The starting design is a nanobody (VHH) of 119 residues that adopts no well-defined position on its target, the RlpA-like protein double-psi beta-barrel domain-containing protein from Agaricomycetes incertae sedis. Every structure and binding outcome described here comes from computation, not experiment.

Target sequence: MQFSMIAKFALLSLAASFAHGTPLASGEGQLERRQSYSNARMTWYNADGTGSCGNTVTNSEYIVALDSALYDSGAHCGKSITIEYDGKTAQATIADECPGCPSGGLDLTESLFEHFASLDVGVIYGDWYYN

Starting nanobody: QVQLVESGGGLVQAGGSLRLSCAASGSIFSDNVMGWYRQAPGKQRELVATITSGGSTDYADSVKGRFTISRDNAKNTVYLQMNSLKPEDTAVYYCRHYDYLDGGHKYYWGQGTQVTVSS

Backbone model:
Amino acid sequence: MQFSMIAKFALLSLAASFAHGTPLASGEGQLERRQSYSNARMTWYNADGTGSCGNTVTNSEYIVALDSALYDSGAHCGKSITIEYDGKTAQATIADECPGCPSGGLDLTESLFEHFASLDVGVIYGDWYYN
Amino acid sequence: QVQLVESGGGLVQAGGSLRLSCAASGSIFSDNVMGWYRQAPGKQRELVATITSGGSTDYADSVKGRFTISRDNAKNTVYLQMNSLKPEDTAVYYCRHYDYLDGGHKYYWGQGTQVTVSS
Repeated sequence: MQFSMIAKFALLSLAASFAHGTPLASGEGQLERRQSYSNARMTWYNADGTGSCGNTVTNSEYIVALDSALYDSGAHCGKSITIEYDGKTAQATIADECPGCPSGGLDLTESLFEHFASLDVGVIYGDWYYN
Repeated sequence: QVQLVESGGGLVQAGGSLRLSCAASGSIFSDNVMGWYRQAPGKQRELVATITSGGSTDYADSVKGRFTISRDNAKNTVYLQMNSLKPEDTAVYYCRHYDYLDGGHKYYWGQGTQVTVSS
């Protein structure tokens, strides 16, 4: 399944209420969200075997790698997040570290990225939060 | 594909030193990060140190001042000099190679080398 889709970039670059790991203030849909990230850079990677959390990861699972600061020596391993992009959502599990990701950025398994956009798009900018 | 071969693990007395090596071979992208992780029994795998192809380094707080990561880009080899070893440094140490690819990343692990620090 291969779709040529132009990456959708985030609506606003300001994100003052979302500066570098600041919790989302909107509270929409939930009483409150302790941590959320807007306009986060999201790429995909070839997951193969053991992730940095120590568990086996496959390209067909919905997992993400966190940037090294958020990975925080595995402190968030196994936690669930929700990703939103272009009107689509998915839940994923933190299972790896992405040393090349910027603050708040995610590296998605191939299947997870494909839920949102064709792999050929390469990079998308979306929102995510801890569940 | 990238293959990683680790060496230099072993048994050492507390306060001693070891030097780990990890040679990468195969289809290696010139801009990359190499690093060391470790996993003690019953614990999650944790980052120890990373080094970019440009030489920038980062260390876990628990090893700062005791461990030094370095690399030889001509040999695609990363080293971990471990000094002032403590029993809590006992773990399997894994080399990791992280390729930067436009539109995708590839991560690779070695098979690990055991480091055991006796008290």

Residues are numbered sequentially along each chain, not by an antibody scheme. Each candidate is built on the incumbent, the best design so far, and compared with it.

The first candidate carries H105->Y in the binder's CDR3, where the histidine has no assignable contacts. In complex with the target, this variant is predicted to have reduced affinity. It also lacks a settled pose, so contacts cannot explain the decline, and the starting design remains the incumbent.

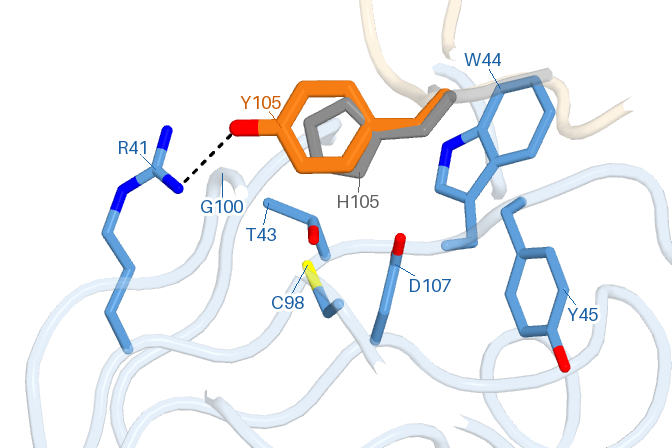
H105->Y near target T43, W44, Y45 and D107, with the old side chain gray, the new one orange and target residues blue. In every panel, a dashed line is a polar contact in that particular model; the description keeps to bonds found in a majority of the models.

K106->T + Y107->K changes two CDR3 residues, likewise without defined partners. Predicted binding holds about steady, and the pair is not adopted. Binder T106 grazes target N46, while binder K107 rests on target Y45, hydrogen bonds to the backbone of target A47 and forms a salt bridge with target D96. Why these contacts bring no advantage is unclear.

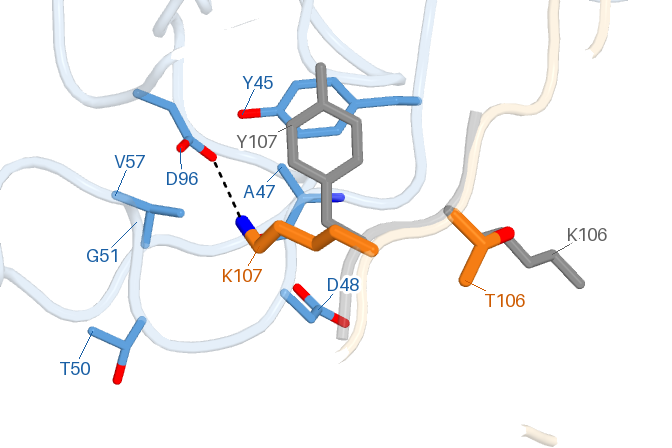
K106->T + Y107->K, with target Y45, A47 and D96.

R96->S + Y98->R removes an arginine from the base of CDR3 and introduces one two positions along. Neither original residue has known contacts. This form is modelled to perform worse than the incumbent. Its placement stays uncertain, and the effects of the two replacements cannot be separated.

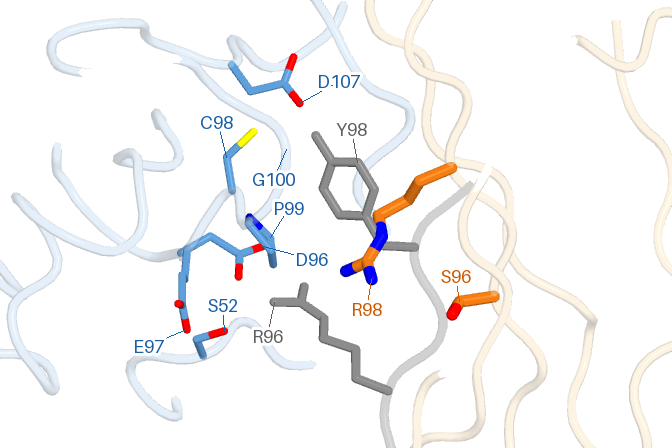
R96->S + Y98->R beside target residues D96 to G100 and D107.

Y98->W puts a larger aromatic ring in place of the same CDR3 tyrosine, still without an assigned partner. The replacement appears strongly favorable to predicted binding, and this candidate becomes the incumbent. The nanobody now has a defined pose, in which its W98 lies against target P99 and hydrogen bonds to the backbone of target E97. The indole offers both a broad face for the proline ring and an NH donor, which probably helps fix CDR3 on this target loop.

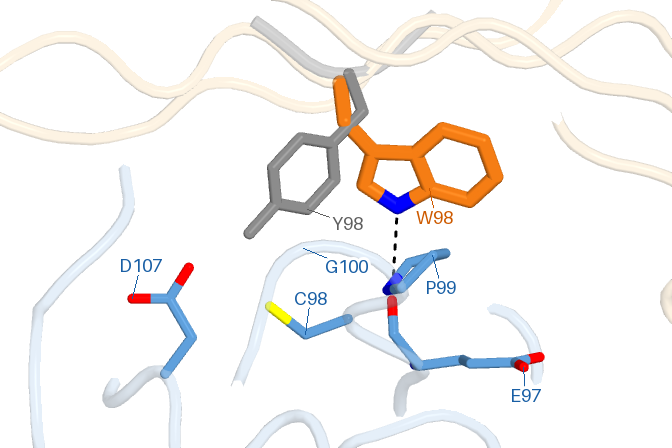
Y98->W, with target E97, C98 and P99.

R96->G + G103->T alters two CDR3 positions. In the incumbent, binder R96 forms a salt bridge with target D96, and binder G103 only brushes target W44. The variant is computed to reduce affinity sharply, and the defined pose disappears. Loss of the charge pair is a plausible cause, although this candidate cannot exclude a contribution from the threonine.

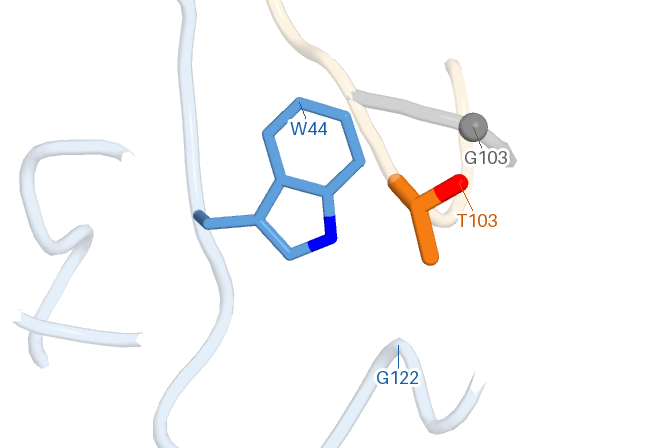
The G103->T replacement, with target W44 and G122.

K106->S shortens a CDR3 lysine that lies against target N46. Predicted binding is lower, so the lysine stays. The serine scarcely reaches target N46, and binder framework residue L47 loses its contact with target E97. A long side chain seems to cover the asparagine better and may help hold the rest of the nanobody in place.

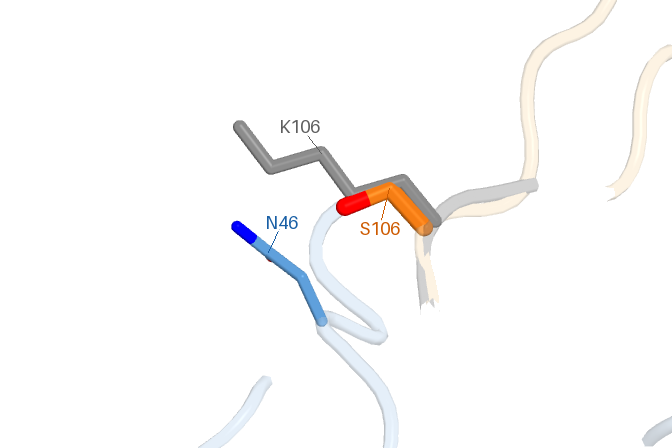
K106->S beside target N46.

Y100->G removes a CDR3 ring that sits on target C98 and G100 and hydrogen bonds to the backbone of the latter. This form is expected to perform far worse than the incumbent. The glycine keeps no persistent contact, and binder T50 in CDR2 no longer rests on target P99. A target glycine leaves its backbone accessible to a flat ring, so the tyrosine probably supplies a close fit that is lost here. Added flexibility in CDR3 may also contribute.

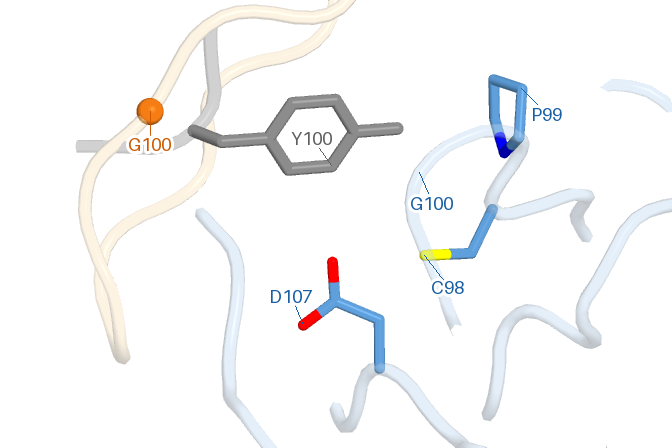
Y100->G, with target C98, P99 and G100.

F29->S + Y107->R combines replacements in CDR1 and CDR3. Binder F29 has no lasting contact with the target, whereas binder Y107 packs against target Y45 and D96 and hydrogen bonds to target D107. Together the replacements appear highly unfavorable to predicted binding, and no reliable pose remains. The tyrosine's contacts make its loss the likelier cause, but the pair alone does not establish this.

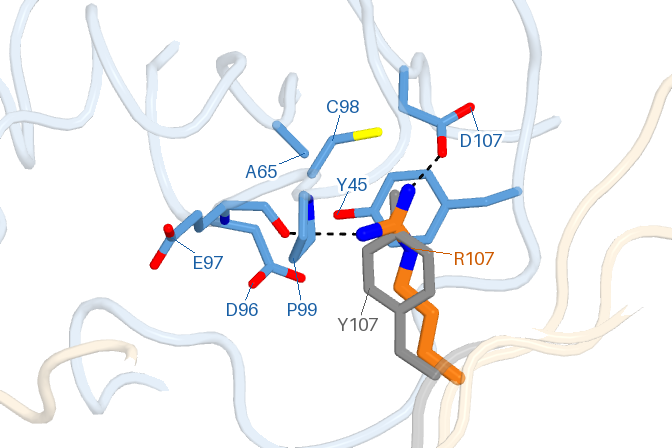
The Y107->R replacement from this pair, with target Y45, D96 and D107.

Y107->R is next made alone, replacing the same ring and hydroxyl while keeping binder F29. It is predicted to be a strongly affinity-reducing change, again without a settled pose. The arginine is therefore sufficient for a large loss. Although two target aspartates are nearby, the site seems to reward the tyrosine's shape more than a positive charge.

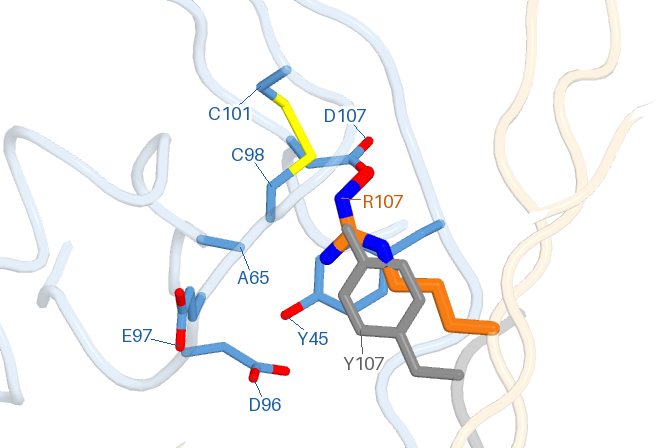
Y107->R alone, with target Y45, A65, D96 and D107.

R96->A trims to a methyl group the binder arginine that pairs with target D96. Computed binding is much lower, and the nanobody has no dependable placement. This single replacement shows that the arginine matters in its own right, most likely because its salt bridge anchors the base of CDR3.

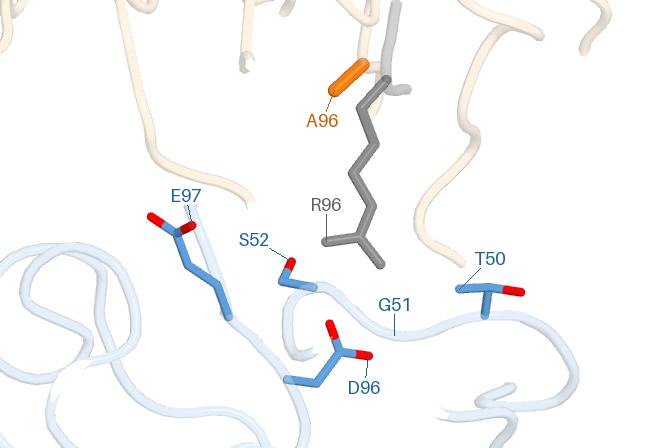
R96->A, with target S52, D96 and E97.

R96->K + Y107->H makes two comparatively conservative replacements, at the binder's salt bridge to target D96 and at its ring on target Y45 and D96. In the model, this form performs far worse than the incumbent and loses its defined pose. Keeping a positive charge and an aromatic ring is not enough. Lysine lacks arginine's forked hydrogen-bonding group and histidine lacks tyrosine's reach, but either or both could be responsible.

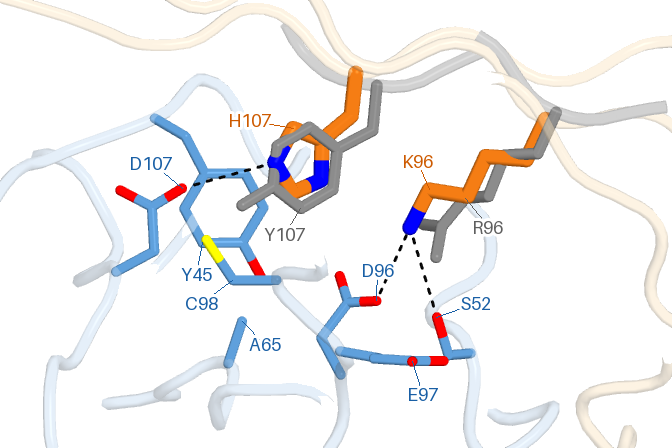
R96->K + Y107->H, with target Y45, D96, E97 and D107.

K106->R exchanges the binder lysine on target N46 for another long, basic residue. The replacement appears favorable to predicted binding and is carried into a new incumbent alongside W98. The arginine still lies on target N46, and the neighboring binder Y107 gains contact with target A65. The broader guanidinium group may seat this stretch of CDR3 more snugly, consistent with the decline seen with serine.

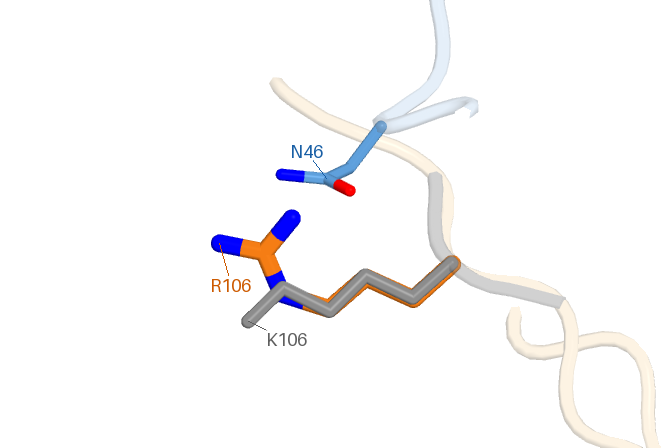
K106->R beside target N46.

R96->Y + G104->L places bulky, uncharged side chains at two CDR3 positions. Binder R96 holds the salt bridge to target D96, and binder G104 lightly touches target W44. The variant is predicted to lower affinity greatly and has no reliable pose. This agrees with the other replacements of the arginine, while the leucine's own effect remains unknown.

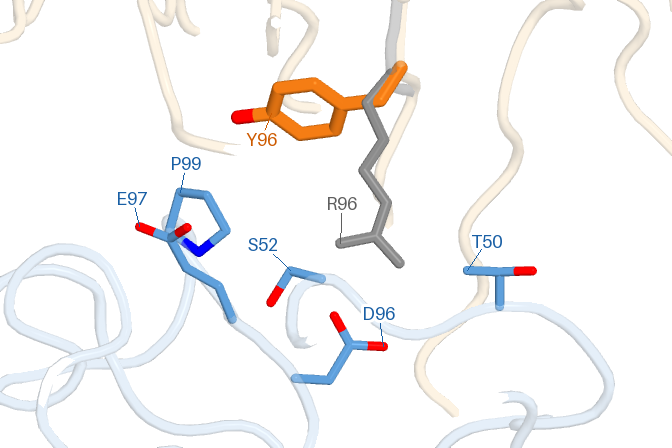
The R96->Y replacement, with the variant laid onto the earlier design's pose near target S52, D96 and E97.

Y107->R is now made in the incumbent bearing R106, where the binder tyrosine contacts target Y45, A65 and D96 and hydrogen bonds to target D107. Predicted binding is much lower, although this time a pose persists. Binder R107 rests on target Y45 and D107 and forms salt bridges with target D96 and D107. Binder D102 also gains a salt bridge to target R41, and binder G104 a backbone hydrogen bond with target W44. These polar gains apparently cannot make up for the ring's packing against target A65 and D96, perhaps because charged groups are costly to withdraw from water.

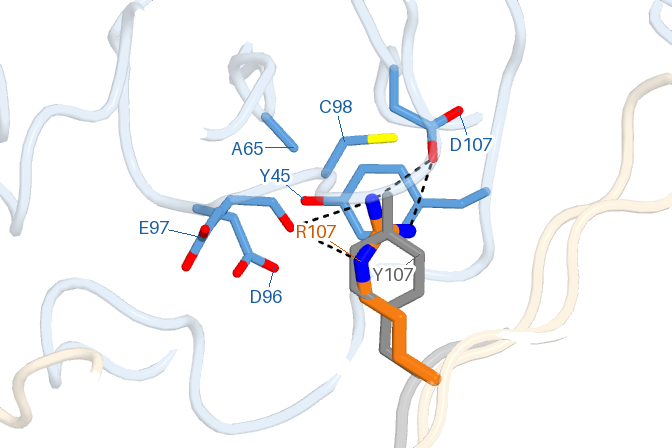
Y107->R in the R106 background, with target Y45, A65, D96 and D107.

V33->I + G103->M enlarges two binder residues with only marginal contacts: V33 in CDR1 with target P99 and G100, and G103 in CDR3 with target W44. This form is modelled to perform better than the incumbent and takes its place. Binder I33 packs against target P99, while binder M103 reaches target D120, in a helix, and the nearby loop residue G122. Both plausibly add close nonpolar contact where there was little, but neither is tested alone, so the gain belongs to the pair.

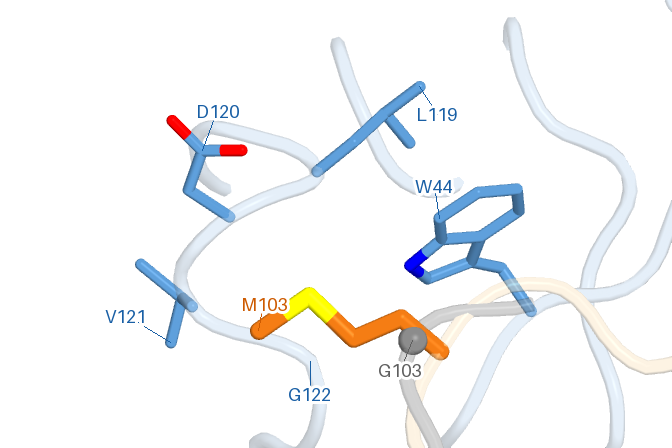
The G103->M replacement, with target W44, D120 and G122.

W98->R replaces the binder indole that lies on target P99 and hydrogen bonds to the backbone of target E97. It appears strongly unfavorable to predicted binding and is not kept. The arginine still touches target P99, hydrogen bonds to its backbone and forms a salt bridge with target D107. In the binder framework, R45 gains a backbone hydrogen bond involving target Y71, and E46 gains packing and a hydrogen bond with target S73. However, binder Y37, L47 and Y100 lose their packing against target S52, E97 and C98, respectively. The nanobody seems to shift, suggesting that tryptophan maintains a fit that the new polar contacts cannot replace.

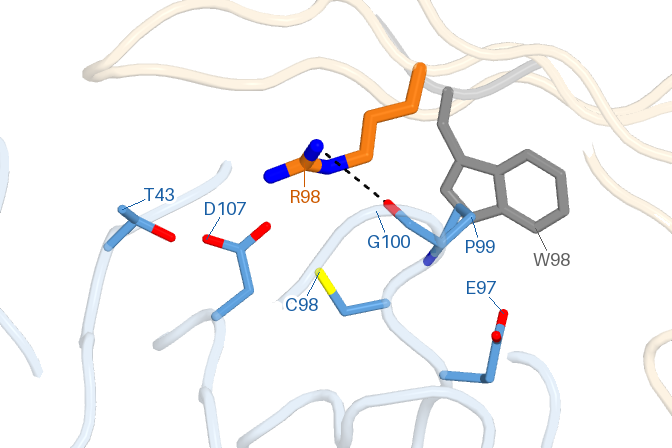
W98->R, with target E97, P99 and D107.

The best design overall carries V33->I + Y98->W + G103->M + K106->R. It has a confidently modelled interface and is predicted to bind far better than the starting nanobody.

Final sequence: QVQLVESGGGLVQAGGSLRLSCAASGSIFSDNIMGWYRQAPGKQRELVATITSGGSTDYADSVKGRFTISRDNAKNTVYLQMNSLKPEDTAVYYCRHWDYLDMGHRYYWGQGTQVTVSS

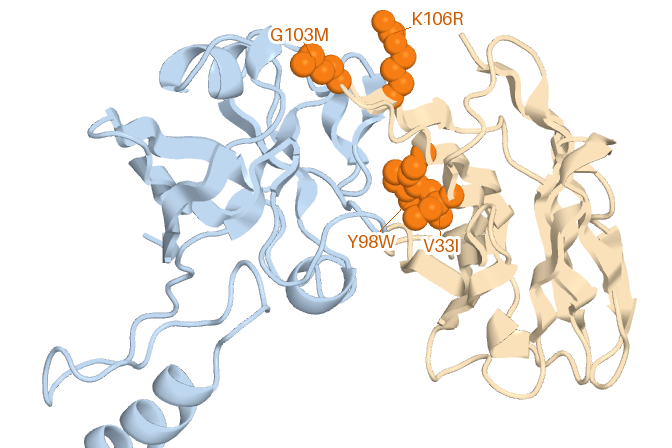
The whole final complex, with the target pale blue, the binder pale orange and side chains that differ from the start shown as orange spheres.

The predictions favor a binder that covers the target loop from D96 to G100 with a precise combination of charge and rings. Binder position 96 is best left as arginine, paired with target D96. Position 98 favors tryptophan over tyrosine or arginine, and position 100 favors keeping its tyrosine against target C98 and G100. Binder I33 and T50 add packing on target P99, while framework residues Y37, L47 and W109 support the interface around target E97, S52 and T50.

On the adjoining surface, the predictions favor tyrosine at binder position 107, against target Y45, A65, D96 and D107, and a long side chain at 106, with arginine the best of those tried. Binder H105 contacts target T43, Y45 and D107 and makes backbone hydrogen bonds with target W44 and N46, although its only replacement is tested before a pose exists. Methionine at 103, together with isoleucine at 33, is favored for extending the packing. The changes to avoid are removing binder R96, shrinking binder positions 100 or 106, and trading the rings at 98 or 107 for arginine, which lowers predicted binding even when new salt bridges form.